# Substitutions in an antibody Fv modelled against a HigA antidote

The target was an addiction module HigA family antidote from Pseudomonadota.

Target sequence: MNPIDGLRPVHPGEILCEDFLVPLGLSVNALAHALRVPATRLHEVVKERRAVTPDTALRLARYFGADAQSWLIFRPAST

Starting Fv, numbered sequentially along each chain: VH: EVQLVESGGGLVQPGGSLRLSCAASGFTLSNYRMNWVRQAPGKGLEWVSYINEEGEIIYYADSVKGRFTISRDNAKNSLYLQMNSLRAEDTAVYYCARDSDPELYSPGSLPFEYWGQGTLVTVSS VL: DIVMTQSPLSLPVTPGEPASISCRSSQSLVDIDGYNFLDWYLQKPGQSPQLLIYLASNRASGVPDRFSGSGSGTDFTLKISRVEAEDVGVYYCMQDTKRFTFGQGTRLEIK

Predicted starting complex, target first:
């Protein structure tokens, strides 16, 4: 069994989509509206083409009750 | 008028290096994600590399990873592709392409709206 | 990686007749908002590619309405209701989910 800390770098957009949006049935458009951020920017985060800014990280943390720092960090991975 | 002009193509031997430039005009490069796309003679299109507005997120096709480096100089309104350890299979016309204007397209859609004319790179002994 | 497969690869058409090009992806291109991240490009002879269709079915600015896109998930179609001589070239689909992958191209020509 491979250690968890040997994973490839993971953009927070993958975590947002797979661990929050999909399980909750929450669309990117609906989340963008709730956070009062431009929908295009949040779609770009989910597509892993835009970094999460500190402002967006704070809004995500407030909305989901999670730590803002976790939205700013890419975790390392192994192949 | 939006324009993208590639330059720096030419003939190079295998193992050599070449630096491509893409000069942008009619828009502010720092507002857009940029890509390199190549096309071998008589073949289809192959995406090569992506760089976001600030250069903090960069992706490469597996075929070029470790050999090519995309970069941008927003002050010069220019995009670059440094190509090292060139191989015969890198022979292609190289295009720079700008993603869409986010104000004109639906959320989440950033197709390659503008393309340069391309610059030919030939890798041959 | 997502593999994009086009058919046919060569499409001779009589002027004025319809044409249809298929594009299939190895993975679903639809997102949680229902957007299908599939684009179509045309490369006319001697020219750079130009955008035709984005989000599977939306025509880009200046694209004639004889071009239409449809499909969802893994199967997509580009249709030309009446082929004109200016439509000659190679048509590419491209998936645009996270990375970018082109299909092999479909060469449309007048027979």
């Amino acid at each position: 069994m491979n250690p968890i800390d040997g994973l490839r770098p993971v953009h927070p957009g993958e975590i947002l989509c797979e661990d929050f949006l999909v399980p909750l049935g929450l669309s990117v458009n609906a989340l963008a509206h709730a956070l009062r951020v431009p929908a295009t920017r949040l779609h770009e985060v989910v597509k892993e083409r835009r970094a999460v800014t500190p402002d967006t990280a704070l809004r995500l943390a407030r909305y989901f009750g999670a730590d803002a720092q976790s939205w700013l960090i890419f975790r390392p991975a192994s192949t | 008028e939006v324009q993208l002009v590639e330059s720096g193509g030419g003939l190079v031997q295998p193992g050599g290096s070449l630096r491509l430039s893409c000069a942008a005009s009619g828009f502010t490069l720092s507002n857009y994600r940029m890509n390199w796309v190549r096309q071998a003679p008589g073949k289809g299109l192959e995406w090569v590399s992506y760089i976001n507005e600030e250069g903090e997120i960069i992706y490469y096709a597996d075929s070029v990873k470790g050999r090519f480096t995309i970069s941008r100089d927003n002050a010069k309104n220019s995009l670059y592709l440094q190509m090292n350890s060139l191989r015969a299979e890198d022979t292609a016309v190289y295009y720079c392409a700008r993603d869409s204007d986010p104000e004109l397209y639906s959320p989440g859609s950033l197709p390659f709206e503008y393309w340069g004319q391309g610059t030919l790179v030939t890798v041959s002994s | 990686d997502i593999v994009m497969t086009q058919s046919p690869l060569s499409l001779p058409v009589t002027p004025g007749e319809p044409a249809s090009i298929s594009c299939r992806s190895s993975q679903s291109l639809v997102d949680i908002d229902g957007y299908n991240f599939l684009d179509w490009y045309l490369q006319k002879p001697g020219q750079s590619p130009q955008l035709l269709i984005y989000l599977a079915s939306n025509r880009a600015s200046g694209v004639p309405d004889r071009f239409s896109g449809s499909g969802s998930g893994t199967d997509f179609t580009l249709k030309i209701s009446r082929v004109e001589a200016e439509d000659v070239g190679v048509y590419y689909c491209m998936q645009d989910t996270k990375r970018f992958t082109f299909g092999q191209g479909t060469r449309l020509e007048i027979k």

All structures were modelled, and every effect on binding is a prediction drawn from them rather than a measurement.

## Heavy-chain loops and light-chain CDR-L1

Variant heavy-chain R33N had higher predicted target affinity than the starting design. In CDR-H1, the arginine had stood close to target R50, whereas the asparagine only grazed target E44. Relief of repulsion between positive charges probably accounted for the gain, and N33 was carried forward.

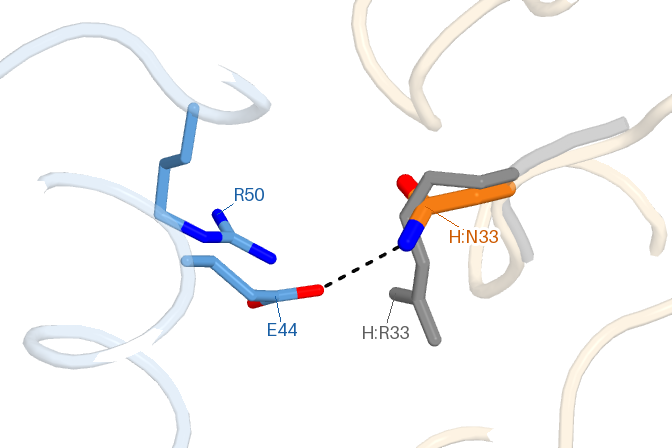
Heavy-chain R33N near target E44 and R50, with the old side chain in gray, the new one in orange and target residues in blue. The close-ups each come from a single predicted structure, whose polar contacts are dashed; the description keeps to bonds found in a majority of the models.

Heavy-chain L110F appeared inconsequential for predicted binding. The CDR-H3 leucine lay against target E44, and the larger phenylalanine also reached target T40. The added contact brought no evident advantage, and leucine stayed.

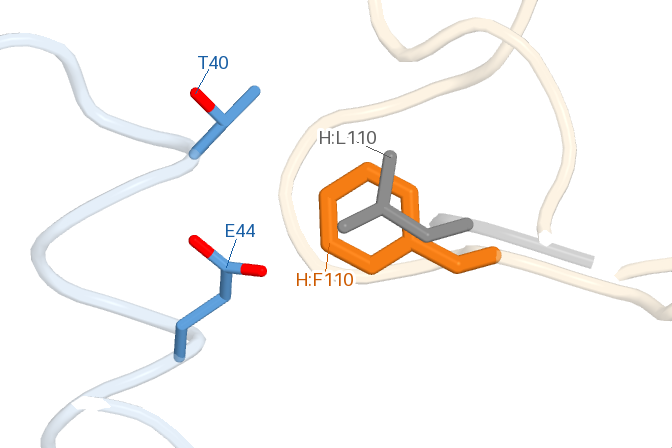
Heavy-chain L110F beside target T40 and E44.

Consider light-chain F37Y. Relative to the best design so far, predicted affinity was lowered. Both rings rested on target K47, and the new hydroxyl hydrogen-bonded to target H43. Elsewhere, CDR-H3 contacts rearranged and light-chain I32 left target S27. The local contacts did not explain the loss, and F37 was kept.

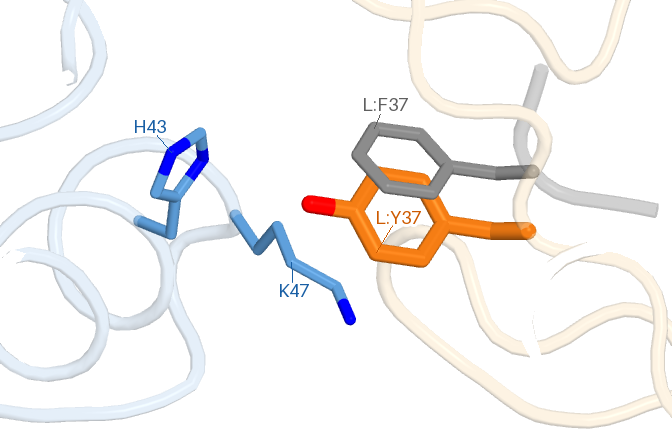
Light-chain F37Y with target H43 and K47.

Variant heavy-chain I57Y had lower predicted affinity than the best design so far. The CDR-H2 isoleucine contacted target R49, R50 and F74. Tyrosine kept the arginines, lost F74, reached target E48, A51 and P76, and hydrogen-bonded to target H11. Despite this broader footprint, the site may have suited a compact aliphatic group better, and I57 remained.

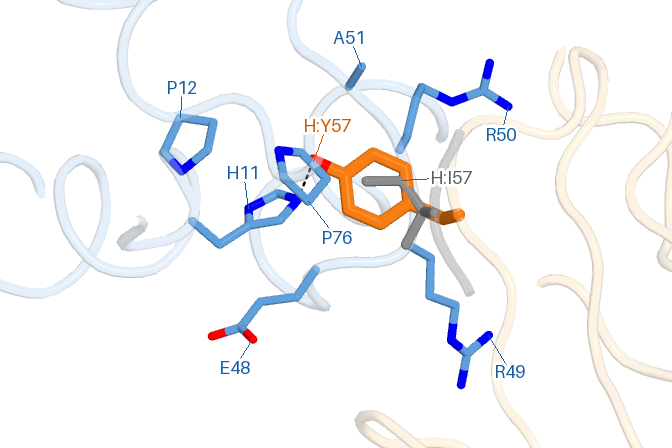
Heavy-chain I57Y among target H11, E48, R49, R50, A51 and P76.

Heavy-chain P107D appeared strongly detrimental to predicted binding and was discarded. Proline had nestled against target A39, while aspartate found no lasting partner, and contacts shifted at heavy-chain P102. The substitution probably sacrificed both a nonpolar contact and a restraint on the shape of CDR-H3.

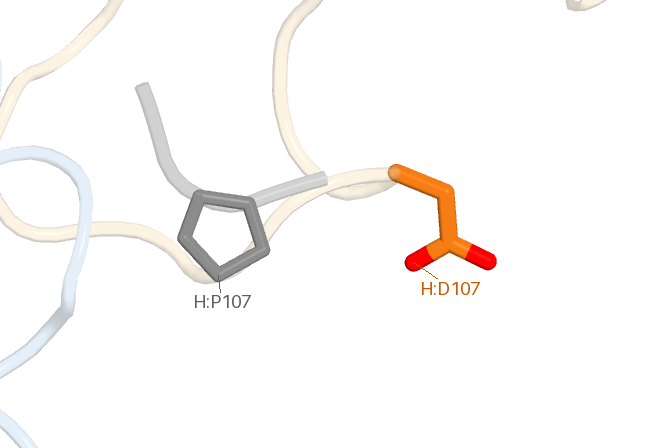
Heavy-chain P107D, with the old binder laid onto the new pose and no target residue near enough to be drawn.

## Contacts across both variable domains

Consider heavy-chain N33R and L110Q with light-chain K98N. Relative to the best design so far, predicted affinity was sharply lowered. The restored arginine formed a salt bridge with target E44 but approached the positive target R49, and glutamine lost the leucine's contact with E44. In CDR-L3, asparagine traded a salt bridge to target E48 and a backbone hydrogen bond to R49 for a bond to the target K47 backbone. Any of these could have contributed, and none was kept.

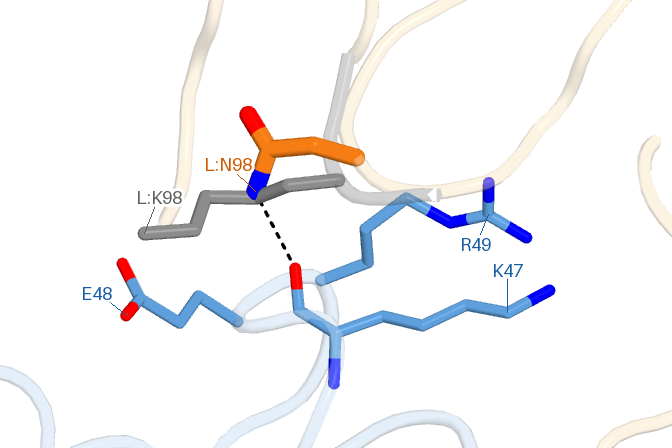
Light-chain K98N beside target K47, E48 and R49.

The variant combining heavy-chain Y59L with light-chain D31H and D33N had far lower predicted affinity than the best design so far. Previously, Y59 had hydrogen-bonded to the target E48 backbone, D31 had brushed target H43, and D33 had bonded to target S27, N29 and the backbone of V28 and N29. The variant could not be placed reliably on the target, so no single substitution could be blamed, and all were dropped.

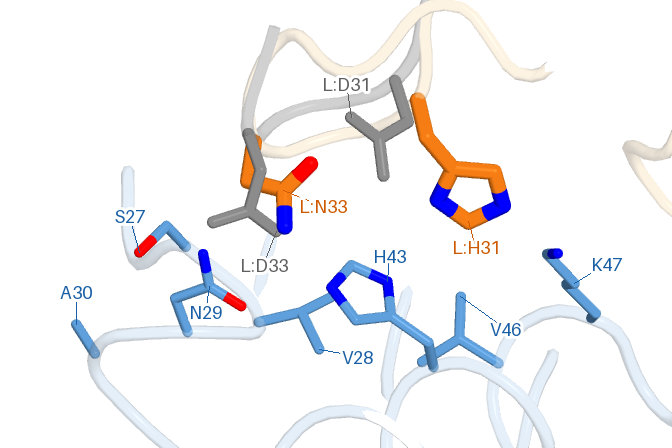
Light-chain D33N and D31H near target S27, V28, N29 and H43.

Heavy-chain D99M, P102D and L104D together appeared beneficial to predicted binding. Within CDR-H3, methionine removed a negative charge near target E44 and lightly touched target R49. D102 preserved the proline's contact with target T40, adding a backbone hydrogen bond to it and salt bridges to target R41 and R50. Position 104 had no persistent contact before or after. Better charge matching was a plausible cause, although no substitution was isolated, and all three were carried forward.

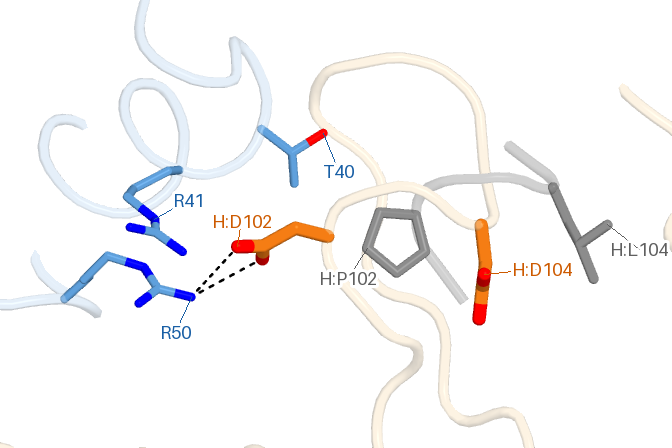
Heavy-chain P102D and L104D with target T40, R41 and R50.

## Acidic side chains of the binder

Consider heavy-chain E54Q. Relative to the best design so far, predicted affinity was neither raised nor lowered. The CDR-H2 glutamate only skimmed target R50, and glutamine made no stable contact. This peripheral charge seemed to matter little, and E54 stayed.

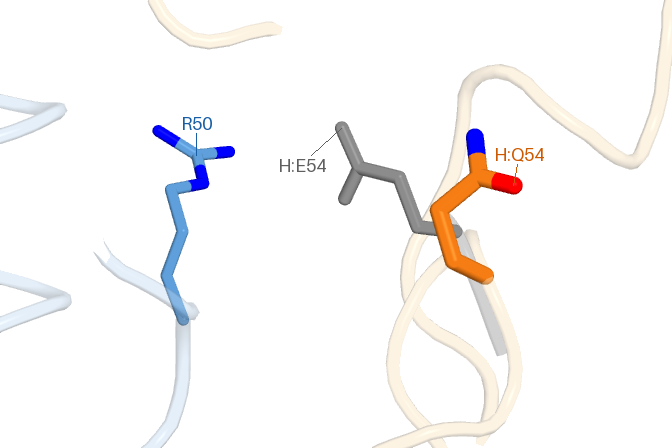
Heavy-chain E54Q near target R50.

Variant light-chain D33H had far lower predicted affinity than the best design so far. Histidine still touched target S27 and V28 and bonded to the V28 backbone, but lost the hydrogen bonds to S27 and the N29 backbone, along with contact with target H43. A small carboxylate can accept hydrogen bonds from closely spaced donors at the start of a helix, which the bulkier ring presumably could not match. D33 was retained.

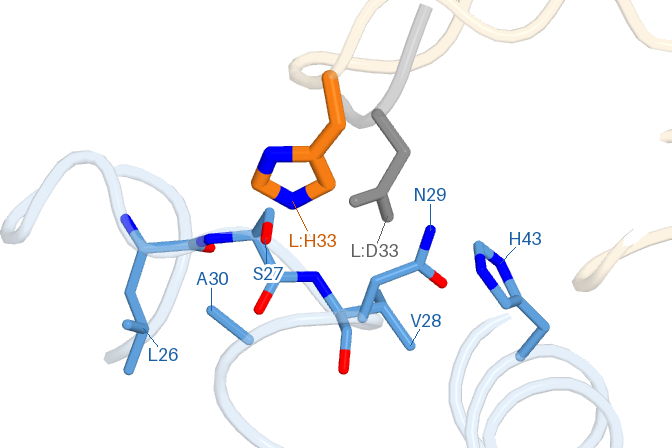
Light-chain D33H against target S27, V28, N29 and H43.

Heavy-chain E53Y appeared detrimental to predicted binding. Tyrosine lay against target R50 and hydrogen-bonded to it, but gave up the glutamate's salt bridge. Charge pairing seemed more valuable at this CDR-H2 position than a neutral contact, and E53 remained.

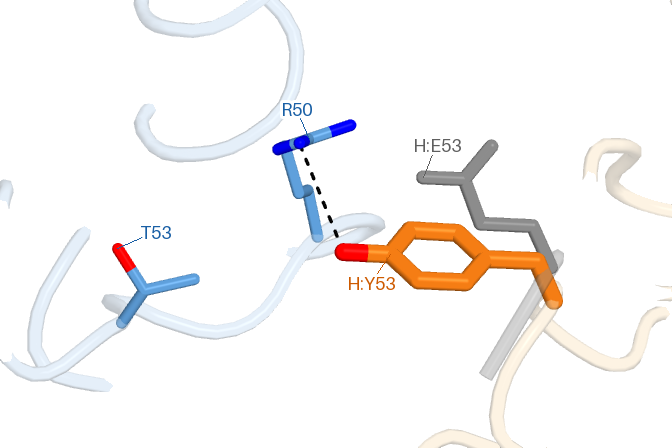
Heavy-chain E53Y with target R50 and T53.

Consider heavy-chain D102E. Relative to the best design so far, predicted affinity was essentially unchanged. Glutamate kept the backbone bond to target T40 and the salt bridges to target R41 and R50, while adding packing against R41. The flexible arginines apparently accommodated either length of acid, and D102 stayed.

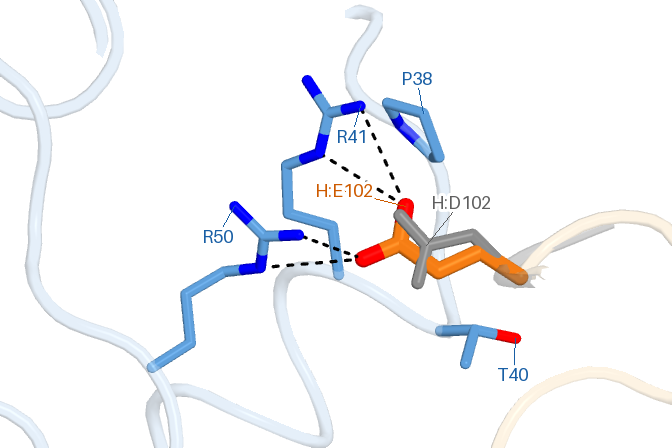
Heavy-chain D102E with target T40, R41 and R50.

## The target R49 loop and neighbouring surfaces

Variant light-chain R99W had predicted affinity similar to that of the best design so far. The CDR-L3 arginine scarcely met target R49, whereas tryptophan lay against both E48 and R49. Losses elsewhere, including the bond from heavy-chain Y59 to the target E48 backbone, may have offset this gain. The substitution was not adopted.

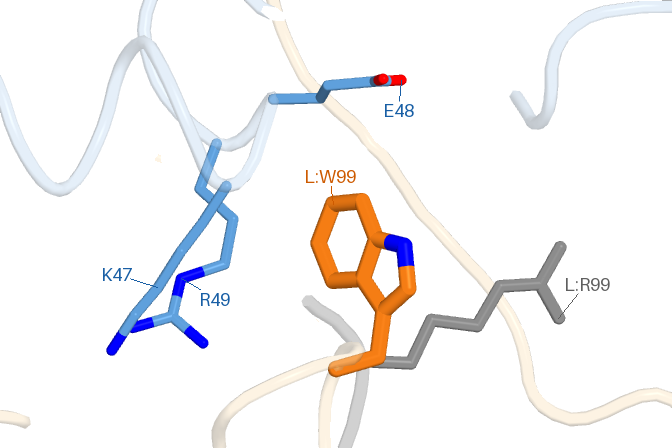
Light-chain R99W beside target K47, E48 and R49.

Heavy-chain Y50R appeared detrimental to predicted binding. The CDR-H2 tyrosine had rested on target R49 and hydrogen-bonded to its backbone. Arginine instead put a positive charge beside it, and the pose shifted, with heavy-chain I57 also leaving R49. Repulsion and lost packing were the likely causes, and Y50 was kept.

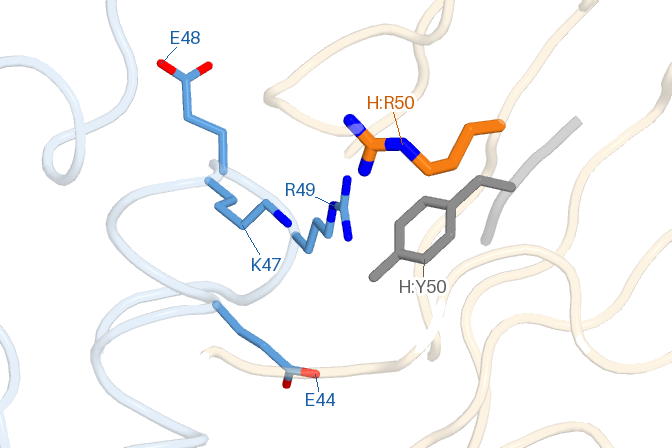
Heavy-chain Y50R near target E44, K47, E48 and R49.

Consider heavy-chain L110K. Relative to the best design so far, predicted affinity was lowered. Leucine by now touched target T40 and E44, but lysine held neither, despite the negative charge of E44, and heavy-chain P107 lost target A39. As glutamine had also failed to make contact here, the position seemed to need hydrophobic bulk. Lysine was rejected.

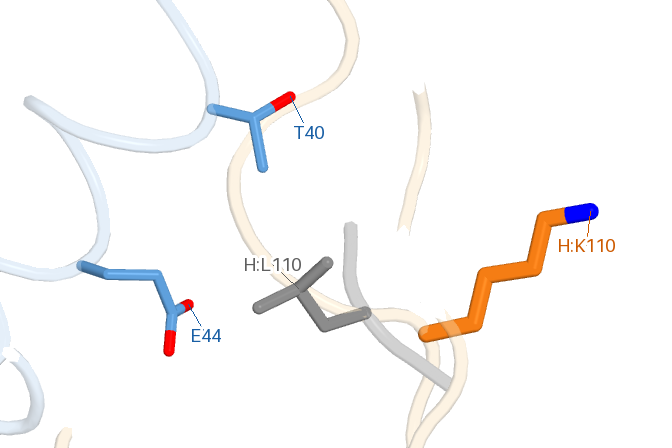
Heavy-chain L110K with target T40 and E44.

The variant combining heavy-chain I57V with light-chain I32V and D96R had far lower predicted affinity than the best design so far. I57 had contacted target R49, R50 and A51, I32 had contacted target L21, V22 and S27, and D96 had formed salt bridges with target K47 and R49. No trustworthy pose emerged. Reversing the charge beside these basic residues was a plausible cause, but could not be separated from shortening the isoleucines, and the set was discarded.

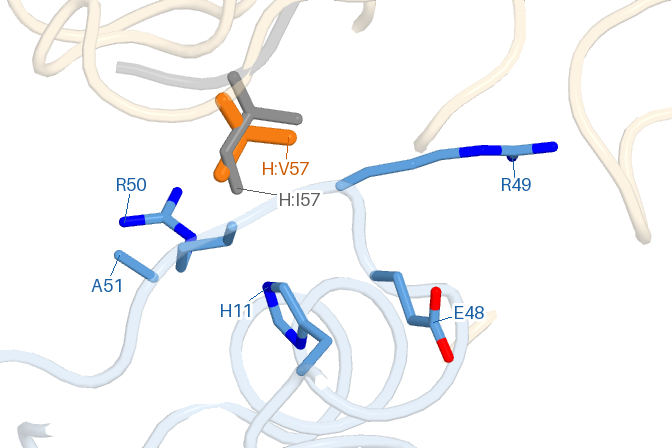
Heavy-chain I57V near target H11, E48, R49, R50 and A51.

Heavy-chain L110F with light-chain I32N appeared beneficial to predicted binding. Phenylalanine extended the leucine's contacts from target T40 and E44 to H43 and K47. In CDR-L1, asparagine left target L21 and V22, stayed against S27 and hydrogen-bonded to the L26 backbone. Heavy-chain N33 gained a hydrogen bond to target E44, while heavy-chain D102 lost its bond to T40 and its salt bridge to R50. L110F alone had made little difference on an earlier background, so the gain could have come from I32N or from the combination. Both were kept.

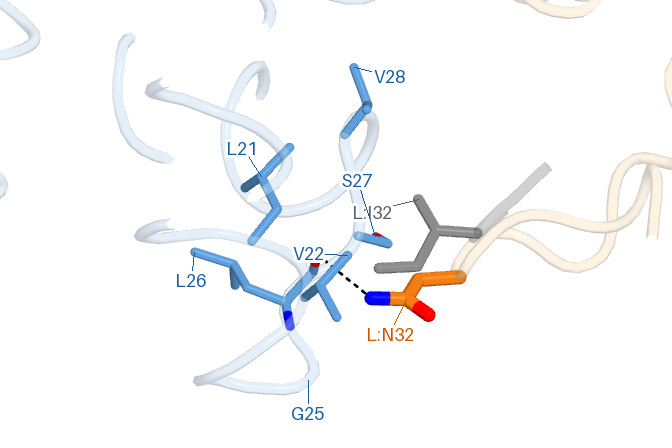
Light-chain I32N with target L21, V22, L26 and S27.

## What the target wants from a binder

The best design overall carried heavy-chain R33N, D99M, P102D, L104D and L110F with light-chain I32N. It was predicted to bind far better than the starting Fv, with moderate confidence in the modelled interface.

Final sequence: VH: EVQLVESGGGLVQPGGSLRLSCAASGFTLSNYNMNWVRQAPGKGLEWVSYINEEGEIIYYADSVKGRFTISRDNAKNSLYLQMNSLRAEDTAVYYCARMSDDEDYSPGSFPFEYWGQGTLVTVSS VL: DIVMTQSPLSLPVTPGEPASISCRSSQSLVDNDGYNFLDWYLQKPGQSPQLLIYLASNRASGVPDRFSGSGSGTDFTLKISRVEAEDVGVYYCMQDTKRFTFGQGTRLEIK

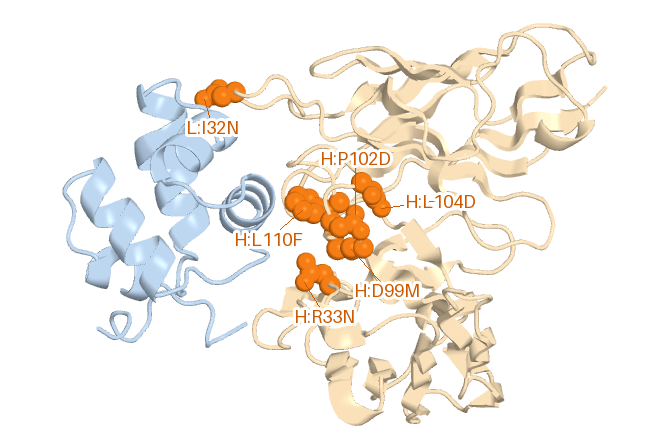
The final complex, with the target in pale blue, the binder in pale orange and side chains that differ from the start as orange spheres.

The predictions favored acidic and aromatic partners for the basic stretch from target K47 to R50. Heavy-chain E53 paired with R50 and light-chain D96 with K47 and R49, while heavy-chain Y50 and I57 and light-chain F37 and F100 supplied packing. Target E48 was met by the positive light-chain K98 and by heavy-chain Y59. At target S27 to N29, the models preferred the small hydrogen-bond acceptor light-chain D33, and along A39 to E44 they preferred heavy-chain P107 and leucine or phenylalanine at heavy-chain 110. Light-chain N32 and an acid at heavy-chain 102 belonged to favored combinations, without being shown to help alone.

The predictions argued against arginine at heavy-chain 33 or 50, near the target's own arginines, and against replacing the nonpolar CDR-H3 contacts at 107 and 110 with charges. They also disfavored histidine at light-chain 33 and tyrosine at light-chain 37 or heavy-chain 53 and 57, even where the tyrosine offered a new hydrogen bond.